A minibinder for a Listeria PRD domain-containing protein

The starting design is an 84-residue minibinder that lays its first and third helices against a mostly helical PRD domain-containing protein from Listeria.

Target: MSFETDWQMISERSGDAMFFEKVMKKAKTEAEHDGIFLEPAQELGLASHVAAMIRRGREGEMFTIEDKALFDEVSLDSLYLAARICGMVSGIHEDEKYLLSIHFETAKLN

Starting binder: RERSRADLLEIMRRLIPRLVQLFKEKFRDDPELQEELAELQEEPQEELEEALDEEEAFEPAFYRFMAALFRVYKRARKRAPREQ

This is the structural model for those sequences.
């Protein structure tokens, strides 16, 4: 229920907690540099996504987007930020950046 | 293996109402968005419960939930594009 409890479980379930923490630190630092600040629930949502992405890359599971039109209006800065973070993770499909970018884009609402 | 995936999916499932609530608070003055957010919470819950029984279906369902949140965000931006 608490942020810390959820965070710890997400980190462990990524399958590589040290790498997970490194990716998340980079994501938050890069987002803040672009003026994007996540609320706690948004941060956990991003963390859950990153953990799943790390697991997918390790297990060789490719996740592709059927309907890319859903992401047509994502800002370029959000998409580029997502692409940089996805680039840290080996073994994932390039489509991951579209899905990840939503977290950064909607965080602009704050 | 399957347990790790299931644990992540359960956390994501618990986050849905929290993310929806965050949007409801940000758009408190918009009854149309309030209704849309309420429906959004219900629809993904059904898909997620089925996906927990069938592990390969969950991540597409969660991705559709996130795309739907983005749609709400886009609509909200068009209705109040300046507030500086």
């Amino acid at each position: 229920m608490s942020f810390e409890t959820d965070w710890q479980m997400i980190s462990e379930r990524s399958g590589d907690a040290m790498f997970f923490e490194k990716v998340m630190k980079k994501a938050k630092t890069e987002a803040e540099h672009d003026g994007i600040f996540l609320e706690p629930a948004q941060e956990l949502g991003l963390a859950s996504h990153v953990a799943a992405m790390i697991r997918r890359g390790r297990e060789g599971e490719m996740f592709t987007i059927e309907d890319k039109a859903l992401f047509d209006e994502v800002s370029l800065d959000s998409l580029y930020l997502a692409a940089r973070i996805c680039g840290m993770v080996s073994g994932i499909h390039e489509d991951e950046k579209y899905l990840l970018s939503i977290h950064f884009e909607t965080a602009k609402l704050n | 293996r399957e347990r790790s995936r299931a644990d992540l999916l359960e956390i994501m499932r618990r986050l849905i109402p929290r993310l929806v609530q965050l949007f409801k608070e940000k758009f408190r003055d918009d009854p149309e968005l309030q209704e849309e957010l309420a429906e959004l919470q219900e629809e993904p819950q059904e898909e997620l419960e089925e996906a927990l029984d069938e592990e390969e279906a969950f991540e597409p369902a969660f991705y559709r939930f996130m795309a739907a949140l983005f749609r709400v965000y886009k609509r909200a931006r068009k209705r109040a594009p300046r507030e500086q």

Helix 1 runs from target M9, I10 and R13, past A41 and Q42, to L109. Helix 3 covers target L99, I102, H103 and T106, with salt bridges at either end. All structures and binding effects here are computational predictions that still await experimental testing.

Changes are always in the binder. Each mutant is built on and compared with the reference, the best design so far, which is replaced only when a mutant outranks it.

1. M12L/L19D/F23G alters helix 1, where M12 touches target S48, L19 meets target A41 and Q42, and F23 rests on target T106 and L109. The predicted affinity trails that of the reference by a wide margin. The mutant cannot be placed reliably, but a charge at 19 and a bare glycine at 23 would plausibly spoil a nonpolar face.

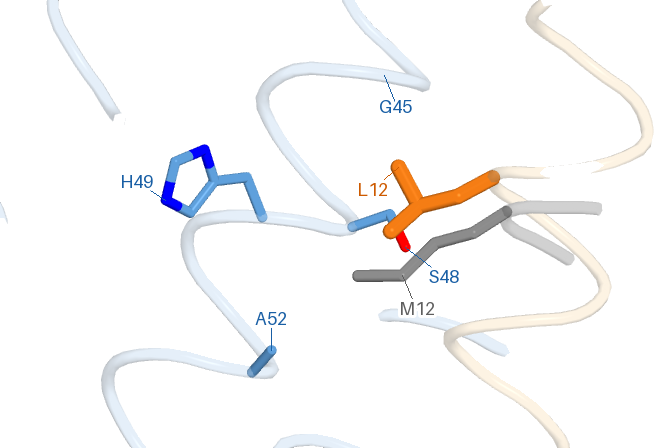
M12L beside target G45, S48, H49 and A52, with the old side chain gray, the new one orange and target residues blue. Dashes in these pictures mark polar contacts in a single prediction; the description keeps to bonds found in a majority of the models.

2. L19S/M66L changes the leucine over target A41 and Q42 and the methionine against target I102 and H103. The pair is predicted to weaken binding. S19 only grazes its partners, while L66 trades target H103 for L99. Thinner packing at either site could be responsible, and new hydrogen bonds to the target backbone evidently do not compensate.

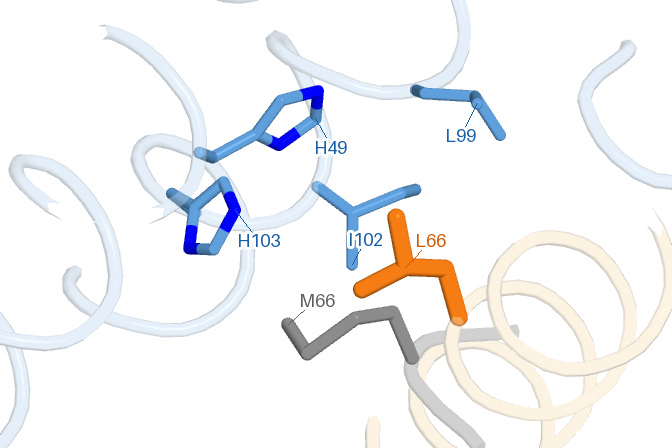
M66L with target H49, L99, I102 and H103.

3. In R5L/F23H/K78Y, the original R5 pairs with target E61 close to target R55, F23 covers target T106 and L109, and K78 brushes target E73. With these changes in place, modelled binding falls sharply. L5 and Y78 find no lasting partner, and H23 hardly reaches target L109. Lost salt bridging and a more polar ring on a nonpolar patch may both contribute.

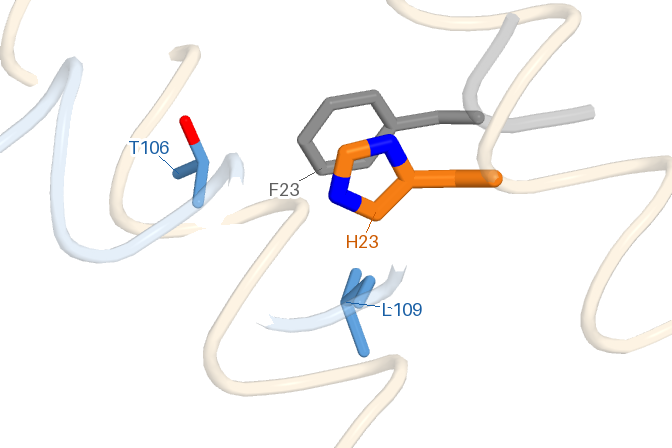
F23H with target T106 and L109.

4. L22A/A67N/F70L replaces L22, against target E39 and Q42; A67, just within reach of target I102; and F70, among target E73, V74, I102, E105 and T106. Taken together, the changes appear in the model to strongly disfavor binding. No dependable binding mode emerges. Two nonpolar side chains shrink and a polar one arrives beside the target's isoleucine, any of which could hurt.

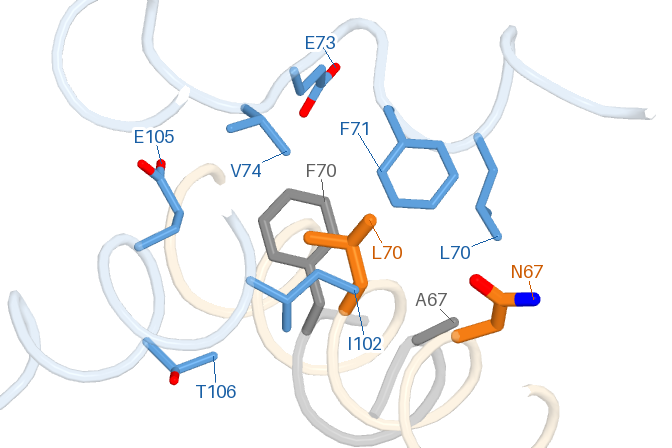
F70L and A67N with target L70, F71, E73, V74, I102, E105 and T106.

5. R5V/L19F/F23L removes the arginine paired with target E61, enlarges the residue on target A41 and Q42, and takes the ring off target T106 and L109. The computed call is much weaker binding than the reference. F19 keeps both partners, but V5 cannot form the salt bridge and L23 merely skims target L109. Hydrophobicity alone may not be enough at 23.

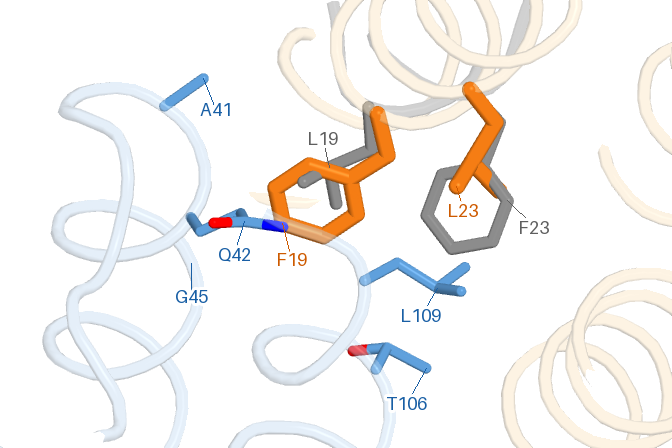
L19F and F23L with target A41, Q42, G45, T106 and L109.

6. F23M/E59K changes the ring on target T106 and L109 and the glutamate that bridges target R55 and R56. Predicted affinity lies far below that of the reference, and the complex is too uncertain to read contacts from. A lysine facing two arginines should be repelled, though the loss of F23 could matter as much.

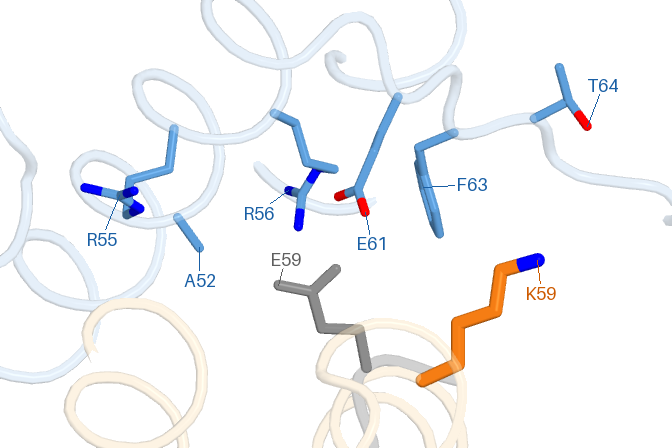
E59K with target A52, R55, R56, E61, F63 and T64.

7. F27L/F70S replaces two phenylalanines, one touching target L109 and the other nestled between target V74, I102 and their neighbors. The calculation predicts greatly weakened binding and offers no trustworthy placement. Serine would leave the broad site at 70 largely empty, which fits mutant 4, although neither mutant tests that position alone.

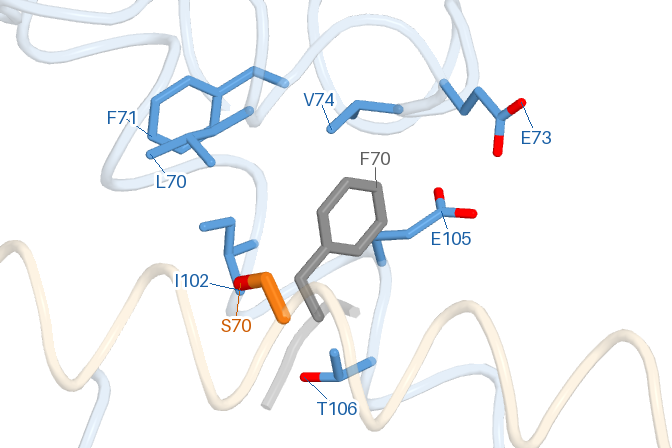
F70S, overlaid on the reference pose, with target L70, F71, E73, V74, I102, E105 and T106.

8. F23L/M66Q/K74M alters the contacts of F23 with target T106 and L109, M66 with target I102 and H103, and K74 with target E73. With these in place, expected binding drops steeply. L23 keeps only target L109, Q66 hydrogen-bonds to target H103, and M74 stays against target E73. One hydrogen bond is probably poor payment for the lost nonpolar packing.

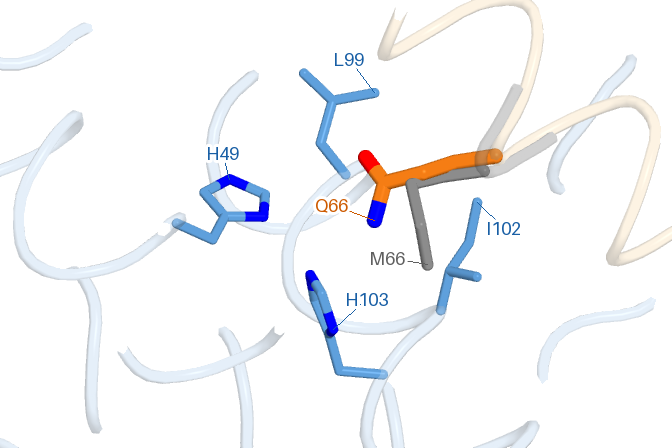
M66Q with target H49, L99, I102 and H103.

9. L19A/K26P changes the leucine on target A41 and Q42 and a lysine that pairs with target E39 and leans on target L109. In the model, the combination appears highly unfavorable to binding, and the binder has no clear position. Alanine offers less surface, while proline forfeits the salt bridge and may distort helix 1.

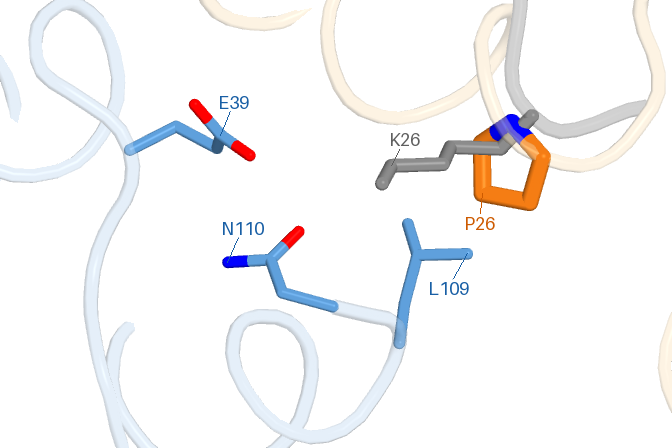
K26P, overlaid on the reference pose, with target E39, L109 and N110.

10. M12F/F70W enlarges the residue on target S48 and the ring among target E73, V74, I102, E105 and T106. The computed call is improved binding, and this mutant becomes the reference. F12 adds target G45, whose lack of a side chain leaves room for a ring. W70 extends to target L70 and F71 and donates a hydrogen bond to the L70 backbone. Fuller packing is the likely reason, though the two changes cannot be separated.

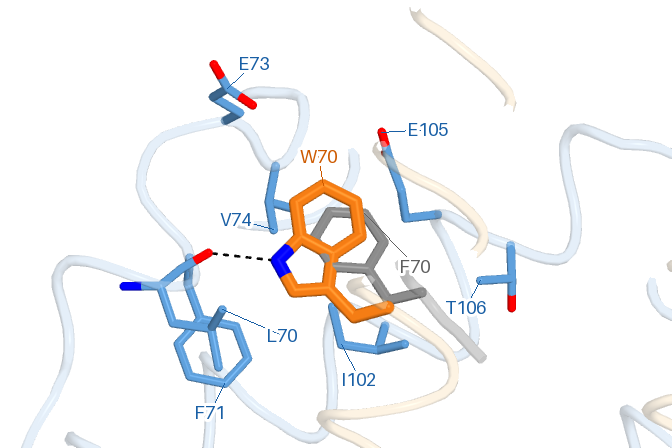
F70W with target L70, F71, E73, V74, I102, E105 and T106.

11. A67I/R77E changes an alanine that now brushes target L70 and an arginine that bridges target E105 and hydrogen-bonds to the backbone of target E73. The predicted affinity exceeds that of the reference, so both changes carry forward. I67 reaches target F71 and L99, while E77 makes no persistent contact. The binder also shifts, bringing its S4 and E59 into polar contacts with target R13. The new nonpolar packing may outweigh the lost salt bridge, or the shift itself may help.

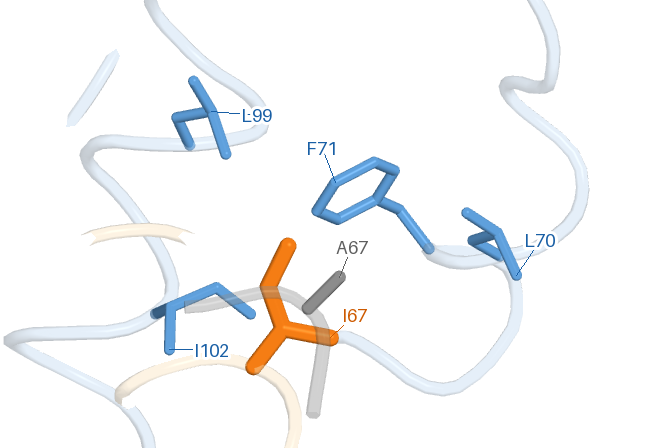
A67I with target L70, F71, L99 and I102.

12. R18Y/K74I replaces two basic residues, R18 against target A41 and K74 against target E73. The pair is predicted to weaken binding severely. Both new side chains keep those partners, and binder L19 loses touch with target A41. So small a difference in contacts does not explain so large a fall.

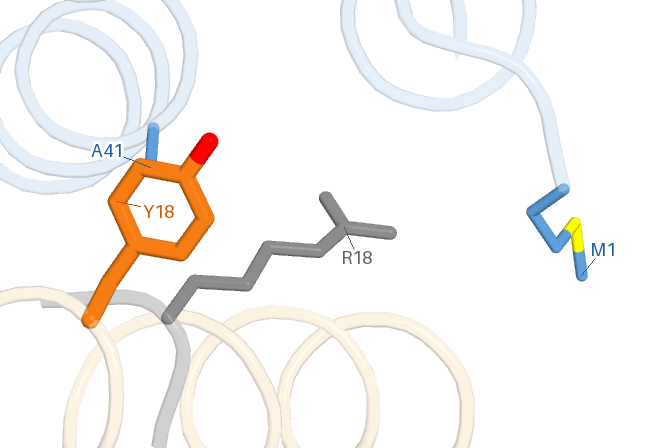
R18Y with target M1 and A41.

13. I11L/R71K/K74L makes changes at I11, on target D6, M9 and I10; R71, glancing off target L70; and K74, on target E73. With all three in place, modelled binding rises, and this mutant is the new reference. L11 and L74 keep the same partners, and K71 hydrogen-bonds to the backbone of target L70. Binder W70 and Y73 pick up target F71 and K108, respectively. The fit may simply be snugger, and leucine suits a helix better than isoleucine, but no single change can claim the gain.

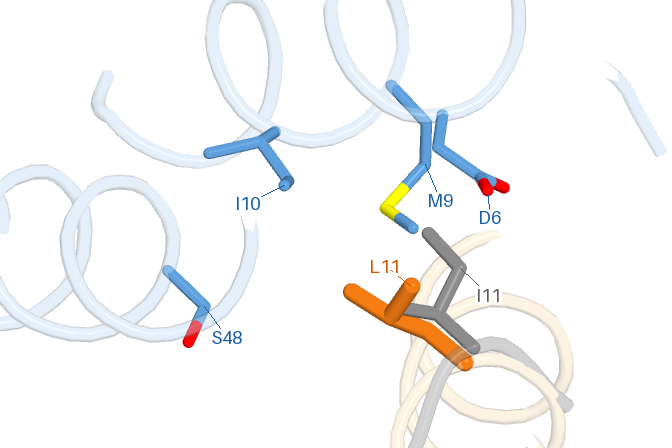
I11L with target D6, M9, I10 and S48.

14. E59D/P60R/K78R changes E59, now paired with target R13; P60, which has no regular partner; and K78, now paired with target E73. Together they appear to disfavor predicted binding heavily. D59 turns to target R55 and R56, R60 meets target F63, and R78 keeps its salt bridge. Further along, binder I67, W70 and K71 each lose a contact, suggesting that helix 3 sits less well.

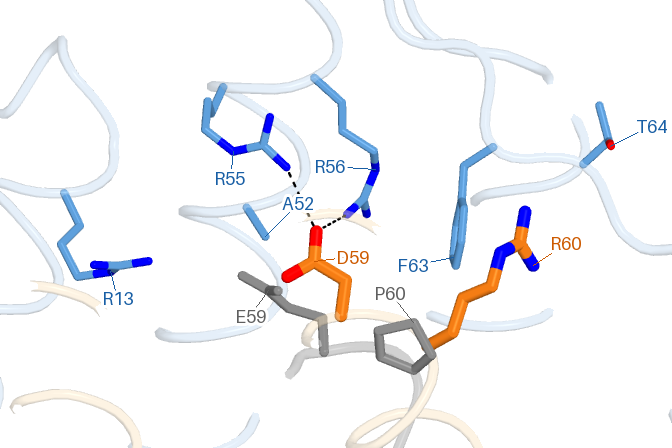
E59D and P60R with target R13, A52, R55, R56, F63 and T64.

15. Y63M/K78R replaces the lysine paired with target E73 and a tyrosine that lies against target H49, F63 and L99 while hydrogen-bonding to target R56. The computed call is weaker binding than the reference. R78 preserves the salt bridge, but M63 retains only target L99. Methionine has neither a flat ring nor a hydroxyl, which probably accounts for the loss.

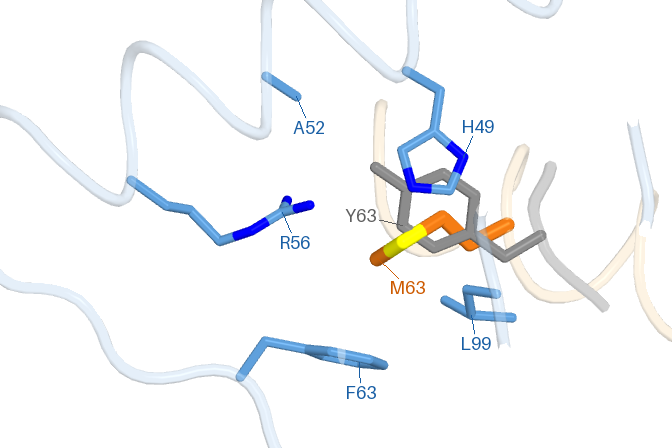
Y63M with target H49, A52, R56, F63 and L99.

16. E59D/P60R again shortens the acid paired with target R13 and replaces the unengaged proline, this time keeping K78. Predicted affinity falls well short of the reference, so this pair is damaging without K78R. D59 again pairs with target R55 and R56, and R60 touches target F63 and hydrogen-bonds to the target T64 backbone. Binder I67 again loses target L99, and W70 loses target F71. The new polar contacts seem to come at the expense of more valuable packing.

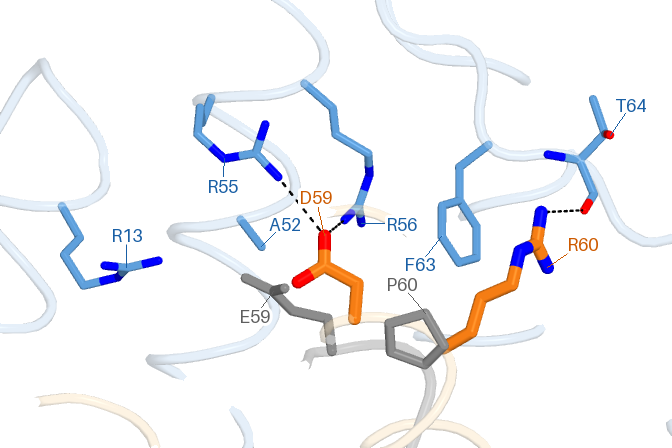
E59D and P60R with target R13, A52, R55, R56, F63 and T64.

17. F27Y/K78R adds a hydroxyl to the ring on target L109 and swaps the base paired with target E73. The changes are predicted to leave binding about the same, and the reference stands. Both contacts survive, as one might expect when ring and charge are conserved. This supports Y63M as the likelier cause of the loss in mutant 15.

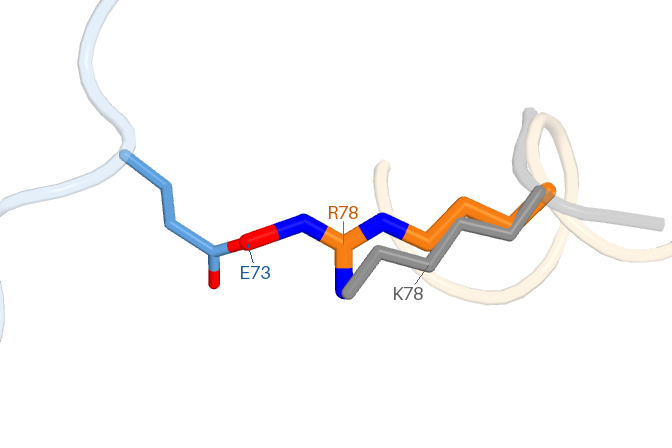
K78R with target E73.

18. L15F/L22H replaces two leucines of helix 1, one against target A41 and L44 and the other against target E39 and Q42. With these in place, modelled binding falls drastically, and no convincing complex is found. Phenylalanine may be too bulky at 15, or histidine a poor substitute for leucine's packing at 22.

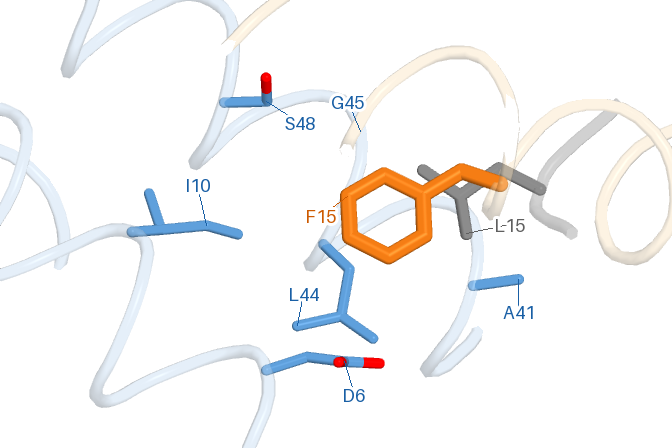
L15F with target D6, I10, A41, L44, G45 and S48.

The best design overall is mutant 13, which carries I11L/M12F/A67I/F70W/R71K/K74L/R77E. Its interface is modelled with confidence, and its predicted binding is far better than that of the starting design.

Final binder: RERSRADLLELFRRLIPRLVQLFKEKFRDDPELQEELAELQEEPQEELEEALDEEEAFEPAFYRFMIALWKVYLRAEKRAPREQ

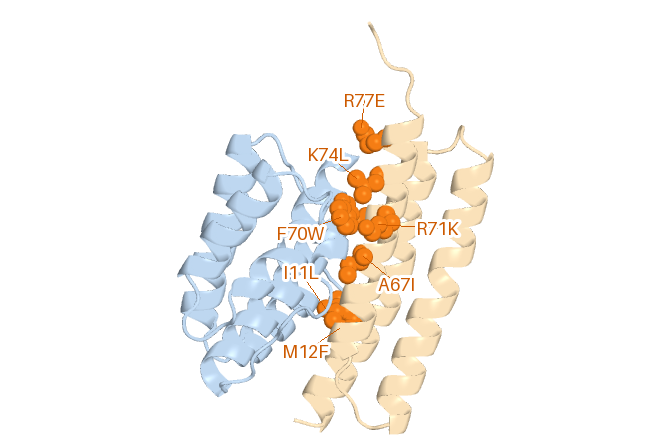
The final complex, with the target pale blue, the binder pale orange and side chains that differ from the start as orange spheres.

The predictions favor two well-filled, largely nonpolar helical faces, though every mutant combines changes, so preferences at single positions are inferences. On helix 3, they favor tryptophan at 70, spanning target F71, V74 and I102, and isoleucine at 67, against target F71 and L99. Tyrosine at 63 supplies a ring for target H49 and F63 and a hydrogen bond to target R56, while methionine at 66 covers target H103 and T106.

On helix 1, the favored pattern is phenylalanine at 12 beside target S48, with leucines at 11, 15, 19 and 22 along target M9, I10, L44, A41 and Q42. Phenylalanine belongs at 23, over target T106 and L109, since every mutant replacing it is predicted to bind far less well. Either phenylalanine or tyrosine seems acceptable at 27. Around this core, the models favor glutamate at 59 for target R13, arginine at 14 for target D6, and lysine or arginine at 78 for target E73.

The predictions argue against small or polar replacements at 19, 22, 23 and 70, proline at 26, and a positive charge at 59 or 60 near the target's arginines. Above all, they discourage buying extra salt bridges or hydrogen bonds at the cost of the central nonpolar packing.